Design review of a nanobody against a DUF4168 domain-containing protein

The target is a DUF4168 domain-containing protein, or possibly one domain of it: MKKYLLAILFLWVGLNAQEKNDNLIINDLIVLTMPGQMIKSGQIEVSSEQMVRIMEEVQPLMHVNYQAKTNEAFGLEKHVQKLLRQGKSKEDVKAYLDQIAVIKREAIDIKIDAYKAFQAILTPEQWQKYLELSGAKSSQ

The starting nanobody, numbered sequentially along its chain, is: QVQLQESGGGLVQAGGSLRLSCVASGRLSDDYVMVWFRQAPGKERKFVAAIFDGKAVYAESVKGRFTISRDNAKNTVHLQMNSLKPEDTAVYYCHSYNDLLGEQYWGKGTQVTVSS

The predicted pose of the binder on its target:
Amino acid sequence: MKKYLLAILFLWVGLNAQEKNDNLIINDLIVLTMPGQMIKSGQIEVSSEQMVRIMEEVQPLMHVNYQAKTNEAFGLEKHVQKLLRQGKSKEDVKAYLDQIAVIKREAIDIKIDAYKAFQAILTPEQWQKYLELSGAKSSQ
Amino acid sequence: QVQLQESGGGLVQAGGSLRLSCVASGRLSDDYVMVWFRQAPGKERKFVAAIFDGKAVYAESVKGRFTISRDNAKNTVHLQMNSLKPEDTAVYYCHSYNDLLGEQYWGKGTQVTVSS
């Protein structure tokens, strides 16, 4: 029973990571996953006040601000792809690449802000439990 | 692909009531968190209310005046807004997400204008 549940969760995480259009190399290592799932399932019990703070301080950072930045970057990446298909060189698209790098860095900063905001809302005990649940393969 | 559509916005006098609805084009299981956000002109989008697993949470500014509810049979979420104030004037957005599936959806928004 326990080993099958872990296998299902591992497959799900891998499939979803491959389907996202916001795949940033550094972003793949900075994980803020399943906070809603963990709270909903009762794995981490939070107060109503904490939940309101999560919805006010964390959720908009990820689902509005971060998403807006990743969408902007992907729009520019699509434009770069179009130019490369037309035979343009790396030098020809450099200005777009520089813009994409700035936007992606801003997206990473927002994700870190959300991570720290979530951490600050939880008690040390809740945060430790979150780390154990979300990073099961990380060391103690 | 799921699409969210809000309805029920409009112009109402302070102290009045409105009922917003959000219908999803596809069935959303109870595993999805359903959220209302609002955005006043020139302001950031702000949390209003959320419902998941039968539990509801509210921003302090609307607690006691707004009620979120979910009708799974009709694949619809409602926001009952009572004792409306001019400060409630905003575009109201329906938002749905499931972090396990990595999915999120936004509606196009519905305007609520509360006159004094």

Every structure and every judgment of binding here comes from computed predictions, and none from measurement.

The first step changes L to P at position 100, in the binder's CDR3, where the leucine rests against target Q37. In the presence of proline, predicted binding appears greatly diminished. The variant has no reliable pose, so its contacts are unknown. Proline restricts the backbone and removes an amide hydrogen, which may distort the loop.

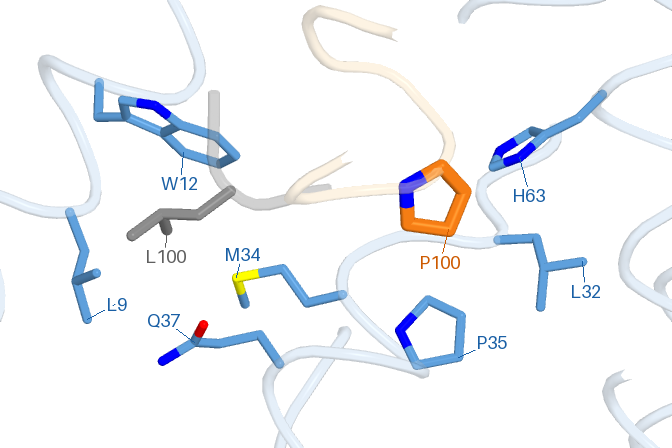
L to P at position 100 is laid onto the earlier pose, with the old side chain gray, the new one orange and target residues, including M34, P35 and Q37, blue. Each close-up shows one of several predicted models, with close polar atoms joined by dashes; the discussion ignores those that don't recur across predictions.

Again from the starting design, the next step changes G to F at position 102, a CDR3 glycine that only grazes target W12 and N16. Per the modelling, phenylalanine appears to compromise binding. The complex cannot be placed with confidence, but the loop may need glycine's flexibility or lack room for a ring.

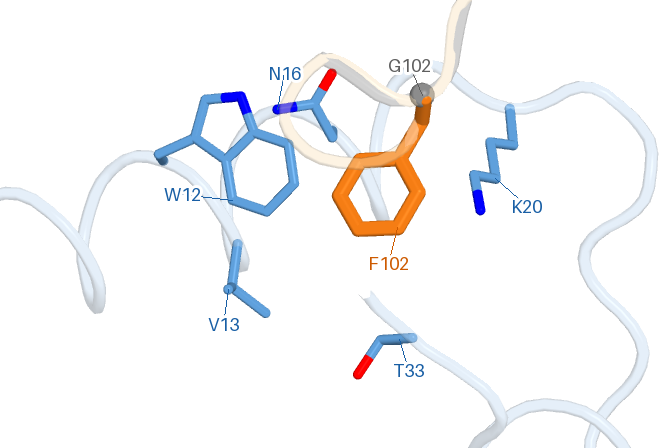
G to F at position 102 is laid onto the earlier pose, near target W12, V13 and N16.

Also in CDR3, D to N at position 99 alters an aspartate that lies against target M34 and hydrogen-bonds to the backbone of target G36. With asparagine, the predicted association seems to deteriorate sharply. No dependable pose emerges. Because the two side chains are nearly the same size, the lost negative charge or altered hydrogen bonding is the likely cause.

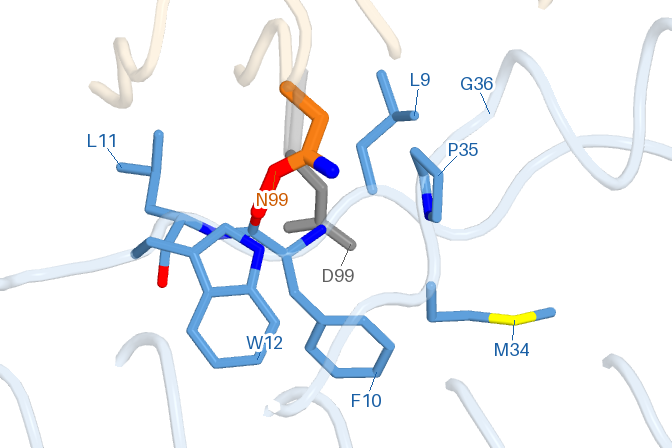
D to N at position 99 is shown with target M34, P35 and G36.

The starting design remains the running best, and L to D at position 100 revisits the leucine beside target Q37. In the presence of aspartate, predicted binding appears essentially unaffected, and the substitution is not kept. Aspartate still meets Q37, though binder D30 loses its backbone hydrogen bond to target K40. The position apparently does not require a hydrophobic side chain, which suggests that proline's problem lies in the backbone.

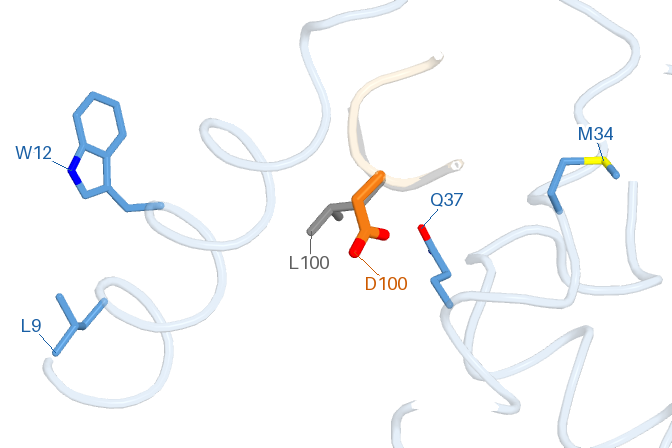
L to D at position 100 is shown with target M34 and Q37.

Next, D to E at position 99 lengthens the acid that contacts target M34 and the G36 backbone. Per the prediction, glutamate appears to boost binding, and this design becomes the running best. E99 lies against target M34, G36 and Q37 and hydrogen-bonds to the backbones of both G36 and Q37. The extra methylene probably brings the carboxylate closer to the start of this helix, where free backbone amides suit a negative charge. That reading also fits the asparagine result.

The pose shifts as well, so the gain may not be entirely local. Binder V35, R45 and V57 gain contacts with target M55, V64 and V52, respectively. Binder D30 and F52 lose their hydrogen bond and packing with target K40, and binder W106 loses its hydrogen bond to the target H63 backbone.

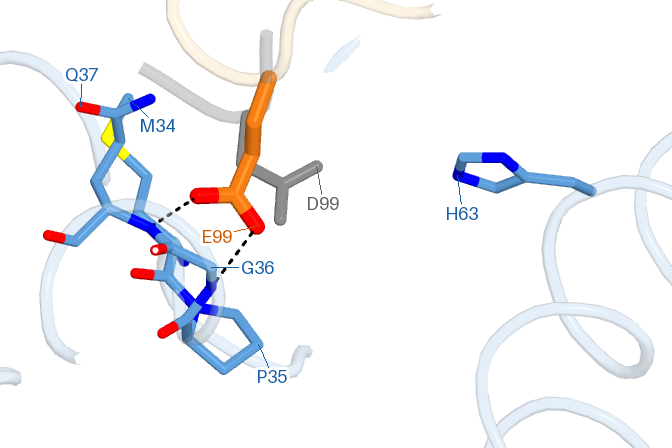
D to E at position 99 is shown with target M34, P35, G36 and Q37.

With E99 carried forward, Q to N at position 104 shortens a CDR3 side chain that leans on target H63 and hydrogen-bonds to target Q67. With asparagine here, the computed association seems to deteriorate. The bond to Q67 survives, but the H63 contact goes, as does the contact of binder V35 with target M55. Reaching H63 therefore seems to matter.

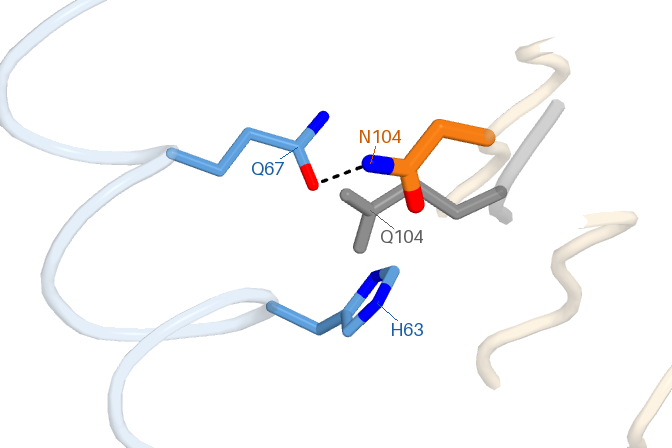
Q to N at position 104 is shown with target H63 and Q67.

In CDR2, Y to F at position 58 removes the hydroxyl from a tyrosine that only brushes target V52. In the presence of phenylalanine, modelled binding appears about the same, so tyrosine stays. The contact with V52 remains marginal, and the hydroxyl probably contributes little.

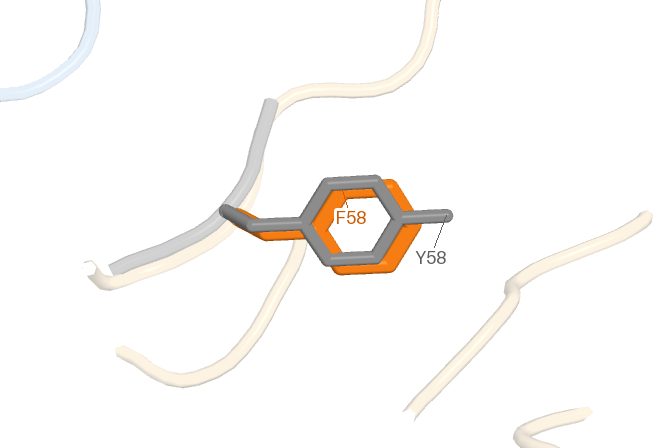
Y to F at position 58 is shown, with no target residue close enough to draw.

In CDR1, D to Y at position 31 replaces an aspartate that forms a salt bridge with target K40. Per the calculation, tyrosine appears to compromise binding severely. The binder moves, and Y31 settles against target K3 and L9. Losing the charge pair is a plausible cause, perhaps compounded by the ring favoring a different pose.

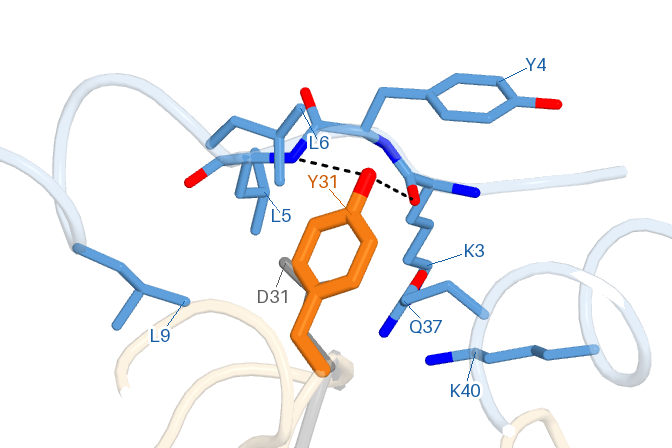
D to Y at position 31 is shown with the old binder laid onto the new pose, near target K3, L9 and K40.

The following step changes D to Q at position 53, a CDR2 aspartate that both lies against target K40 and forms a salt bridge with it. With glutamine, the predicted association seems to weaken. Q53 has no lasting target contact, the pose shifts, and binder D31 also loses its salt bridge to K40, although binder W106 regains its bond to the target H63 backbone. The two aspartates may hold this lysine together.

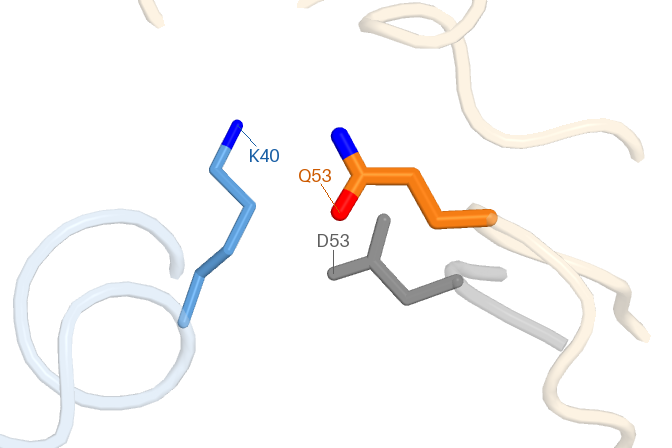
D to Q at position 53 is shown with target K40.

Still on the E99 design, D to W at position 31 puts an indole in place of the acid paired with target K40. In the presence of tryptophan, predicted binding appears diminished. W31 only skims target Q37 and K40, the pose changes, and binder R45 loses target V64. Both aromatics tried here give up the salt bridge, suggesting that bulk does not make up for charge.

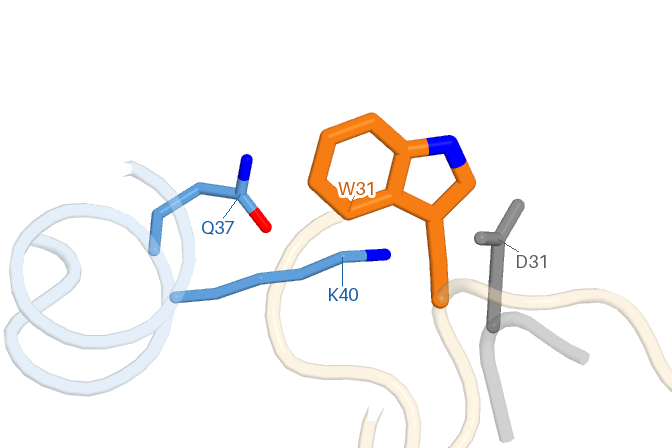
D to W at position 31 is shown with target Q37 and K40.

Next, Q to M at position 104 replaces the glutamine that touches target H63 and hydrogen-bonds to target Q67. Per the modelling, methionine appears to boost binding, and it joins E99 in the running best. M104 rests against both H63 and Q67, while binder W106 gains a hydrogen bond to Q67 and binder D53 loses its packing against target K40. Taken with the asparagine result, this suggests that length and packing matter more at position 104 than an amide does.

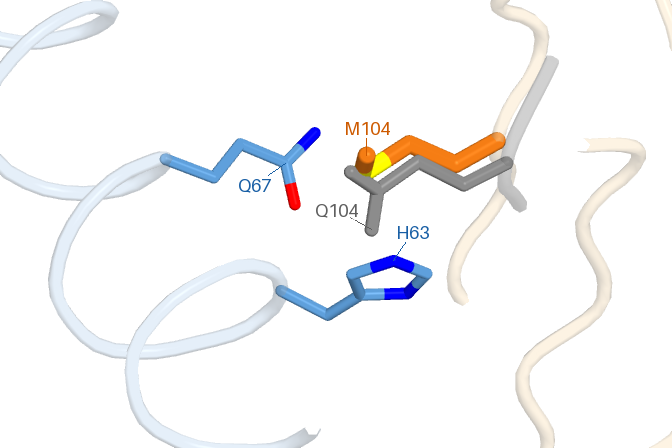
Q to M at position 104 is shown with target H63 and Q67.

On that design, Y to I at position 58 replaces the ring that lightly touches target V52. With isoleucine, the predicted association seems to improve, and the substitution is carried forward. I58 itself still scarcely reaches V52, but neighboring binder V57 gains a contact with target M55. Since phenylalanine makes little difference, the smaller, branched side chain may act indirectly by seating V57 better.

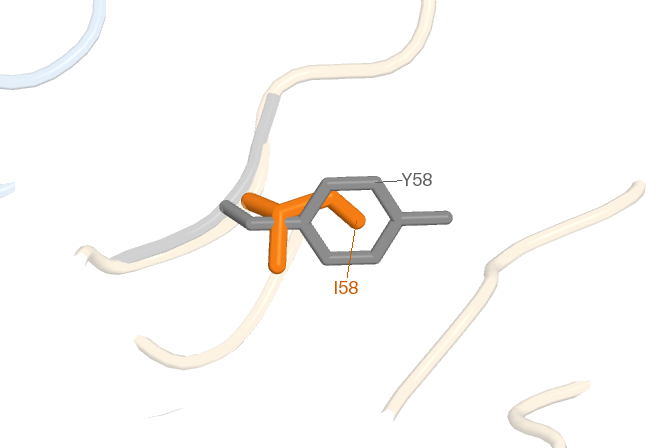
Y to I at position 58 is shown, with no target residue near enough to appear.

In CDR3, Y to W at position 105 enlarges a residue with no persistent target contact. In the presence of tryptophan, computed binding appears largely unaffected, and tyrosine is retained. W105 likewise finds no steady partner, so its added surface probably goes unused.

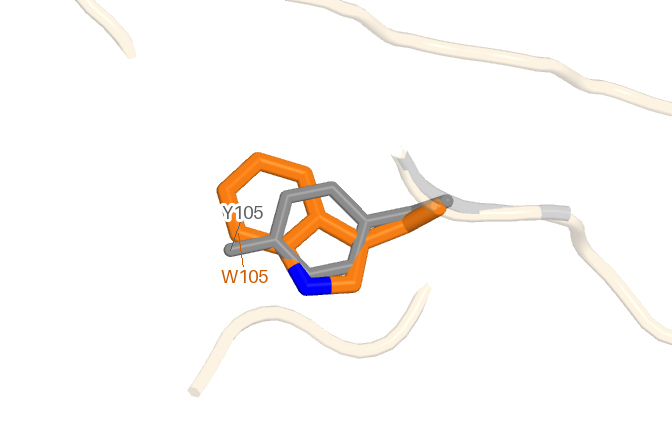
Y to W at position 105 is shown, with no target residue within drawing range.

Nearby, E to Q at position 103 removes the charge from a CDR3 residue that does not consistently touch the target. Per the prediction, glutamine appears to be neutral, and the running best stands. Q103 is no more engaged than the glutamate, suggesting that this charge matters little to the interface.

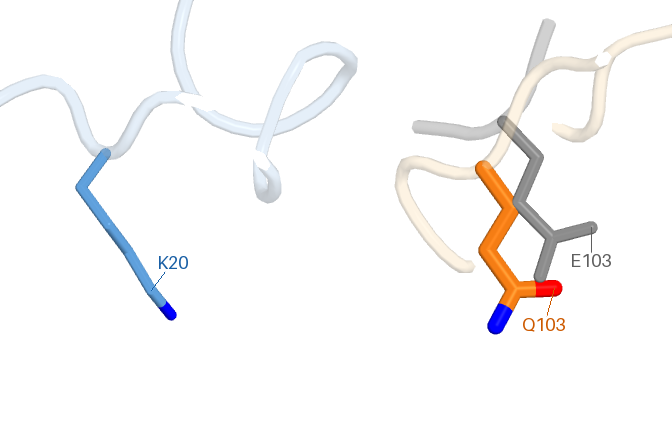
E to Q at position 103 is shown with target K20.

Another CDR3 step changes L to K at position 101, where the leucine has no stable contact with the target. With lysine, the modelled association seems to hold, and the substitution is not adopted. The pose shifts and K101 grazes target L11, probably too lightly to matter.

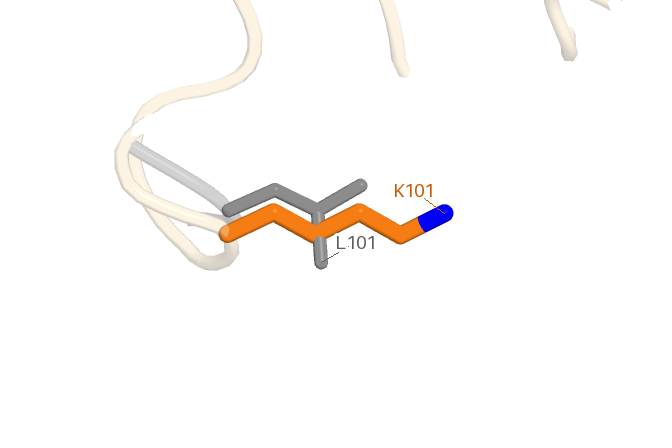
L to K at position 101 is shown, with no target residue close enough to include.

The overall best design carries Y to I at position 58, D to E at position 99 and Q to M at position 104. Its interface is confidently modelled, and it is predicted to bind far better than the start.

Its sequence is: QVQLQESGGGLVQAGGSLRLSCVASGRLSDDYVMVWFRQAPGKERKFVAAIFDGKAVIAESVKGRFTISRDNAKNTVHLQMNSLKPEDTAVYYCHSYNELLGEMYWGKGTQVTVSS

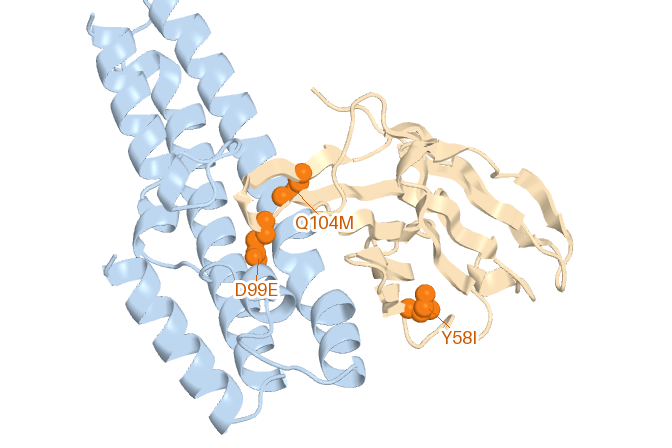
The whole final complex shows the target in pale blue, the binder in pale orange and the side chains that differ from the start as orange spheres.

The predictions favor a binder that meets the target's M34 to Q37 segment with a long acidic side chain, E99, bonded to the G36 and Q37 backbones. They also favor a long, nonpolar M104 across target H63 and Q67. Around it, binder H95 hydrogen-bonds to H63, Y97 lies against target Q59 and H63, and W106 touches target V64 and bonds to Q67.

Largely hydrophobic packing carries the rest: binder F52 on target M51, V57 on target M51, V52 and M55, F47 on target M55 and E56, F37 on target P60 and V64, and R45 on target V64. Binder E60 adds a backbone hydrogen bond with target E56. These positions are untested by substitution, while at position 58 the predictions prefer isoleucine to either ring.

The predictions also favor keeping aspartates at binder positions 31 and 53, although their salt bridges to target K40 are not among the final model's main contacts. They disfavor aromatics at 31, glutamine at 53, asparagine at 99 or 104, proline at 100 and phenylalanine at 102. The substitutions tried at 101, 103 and 105 offer no clear predicted gain.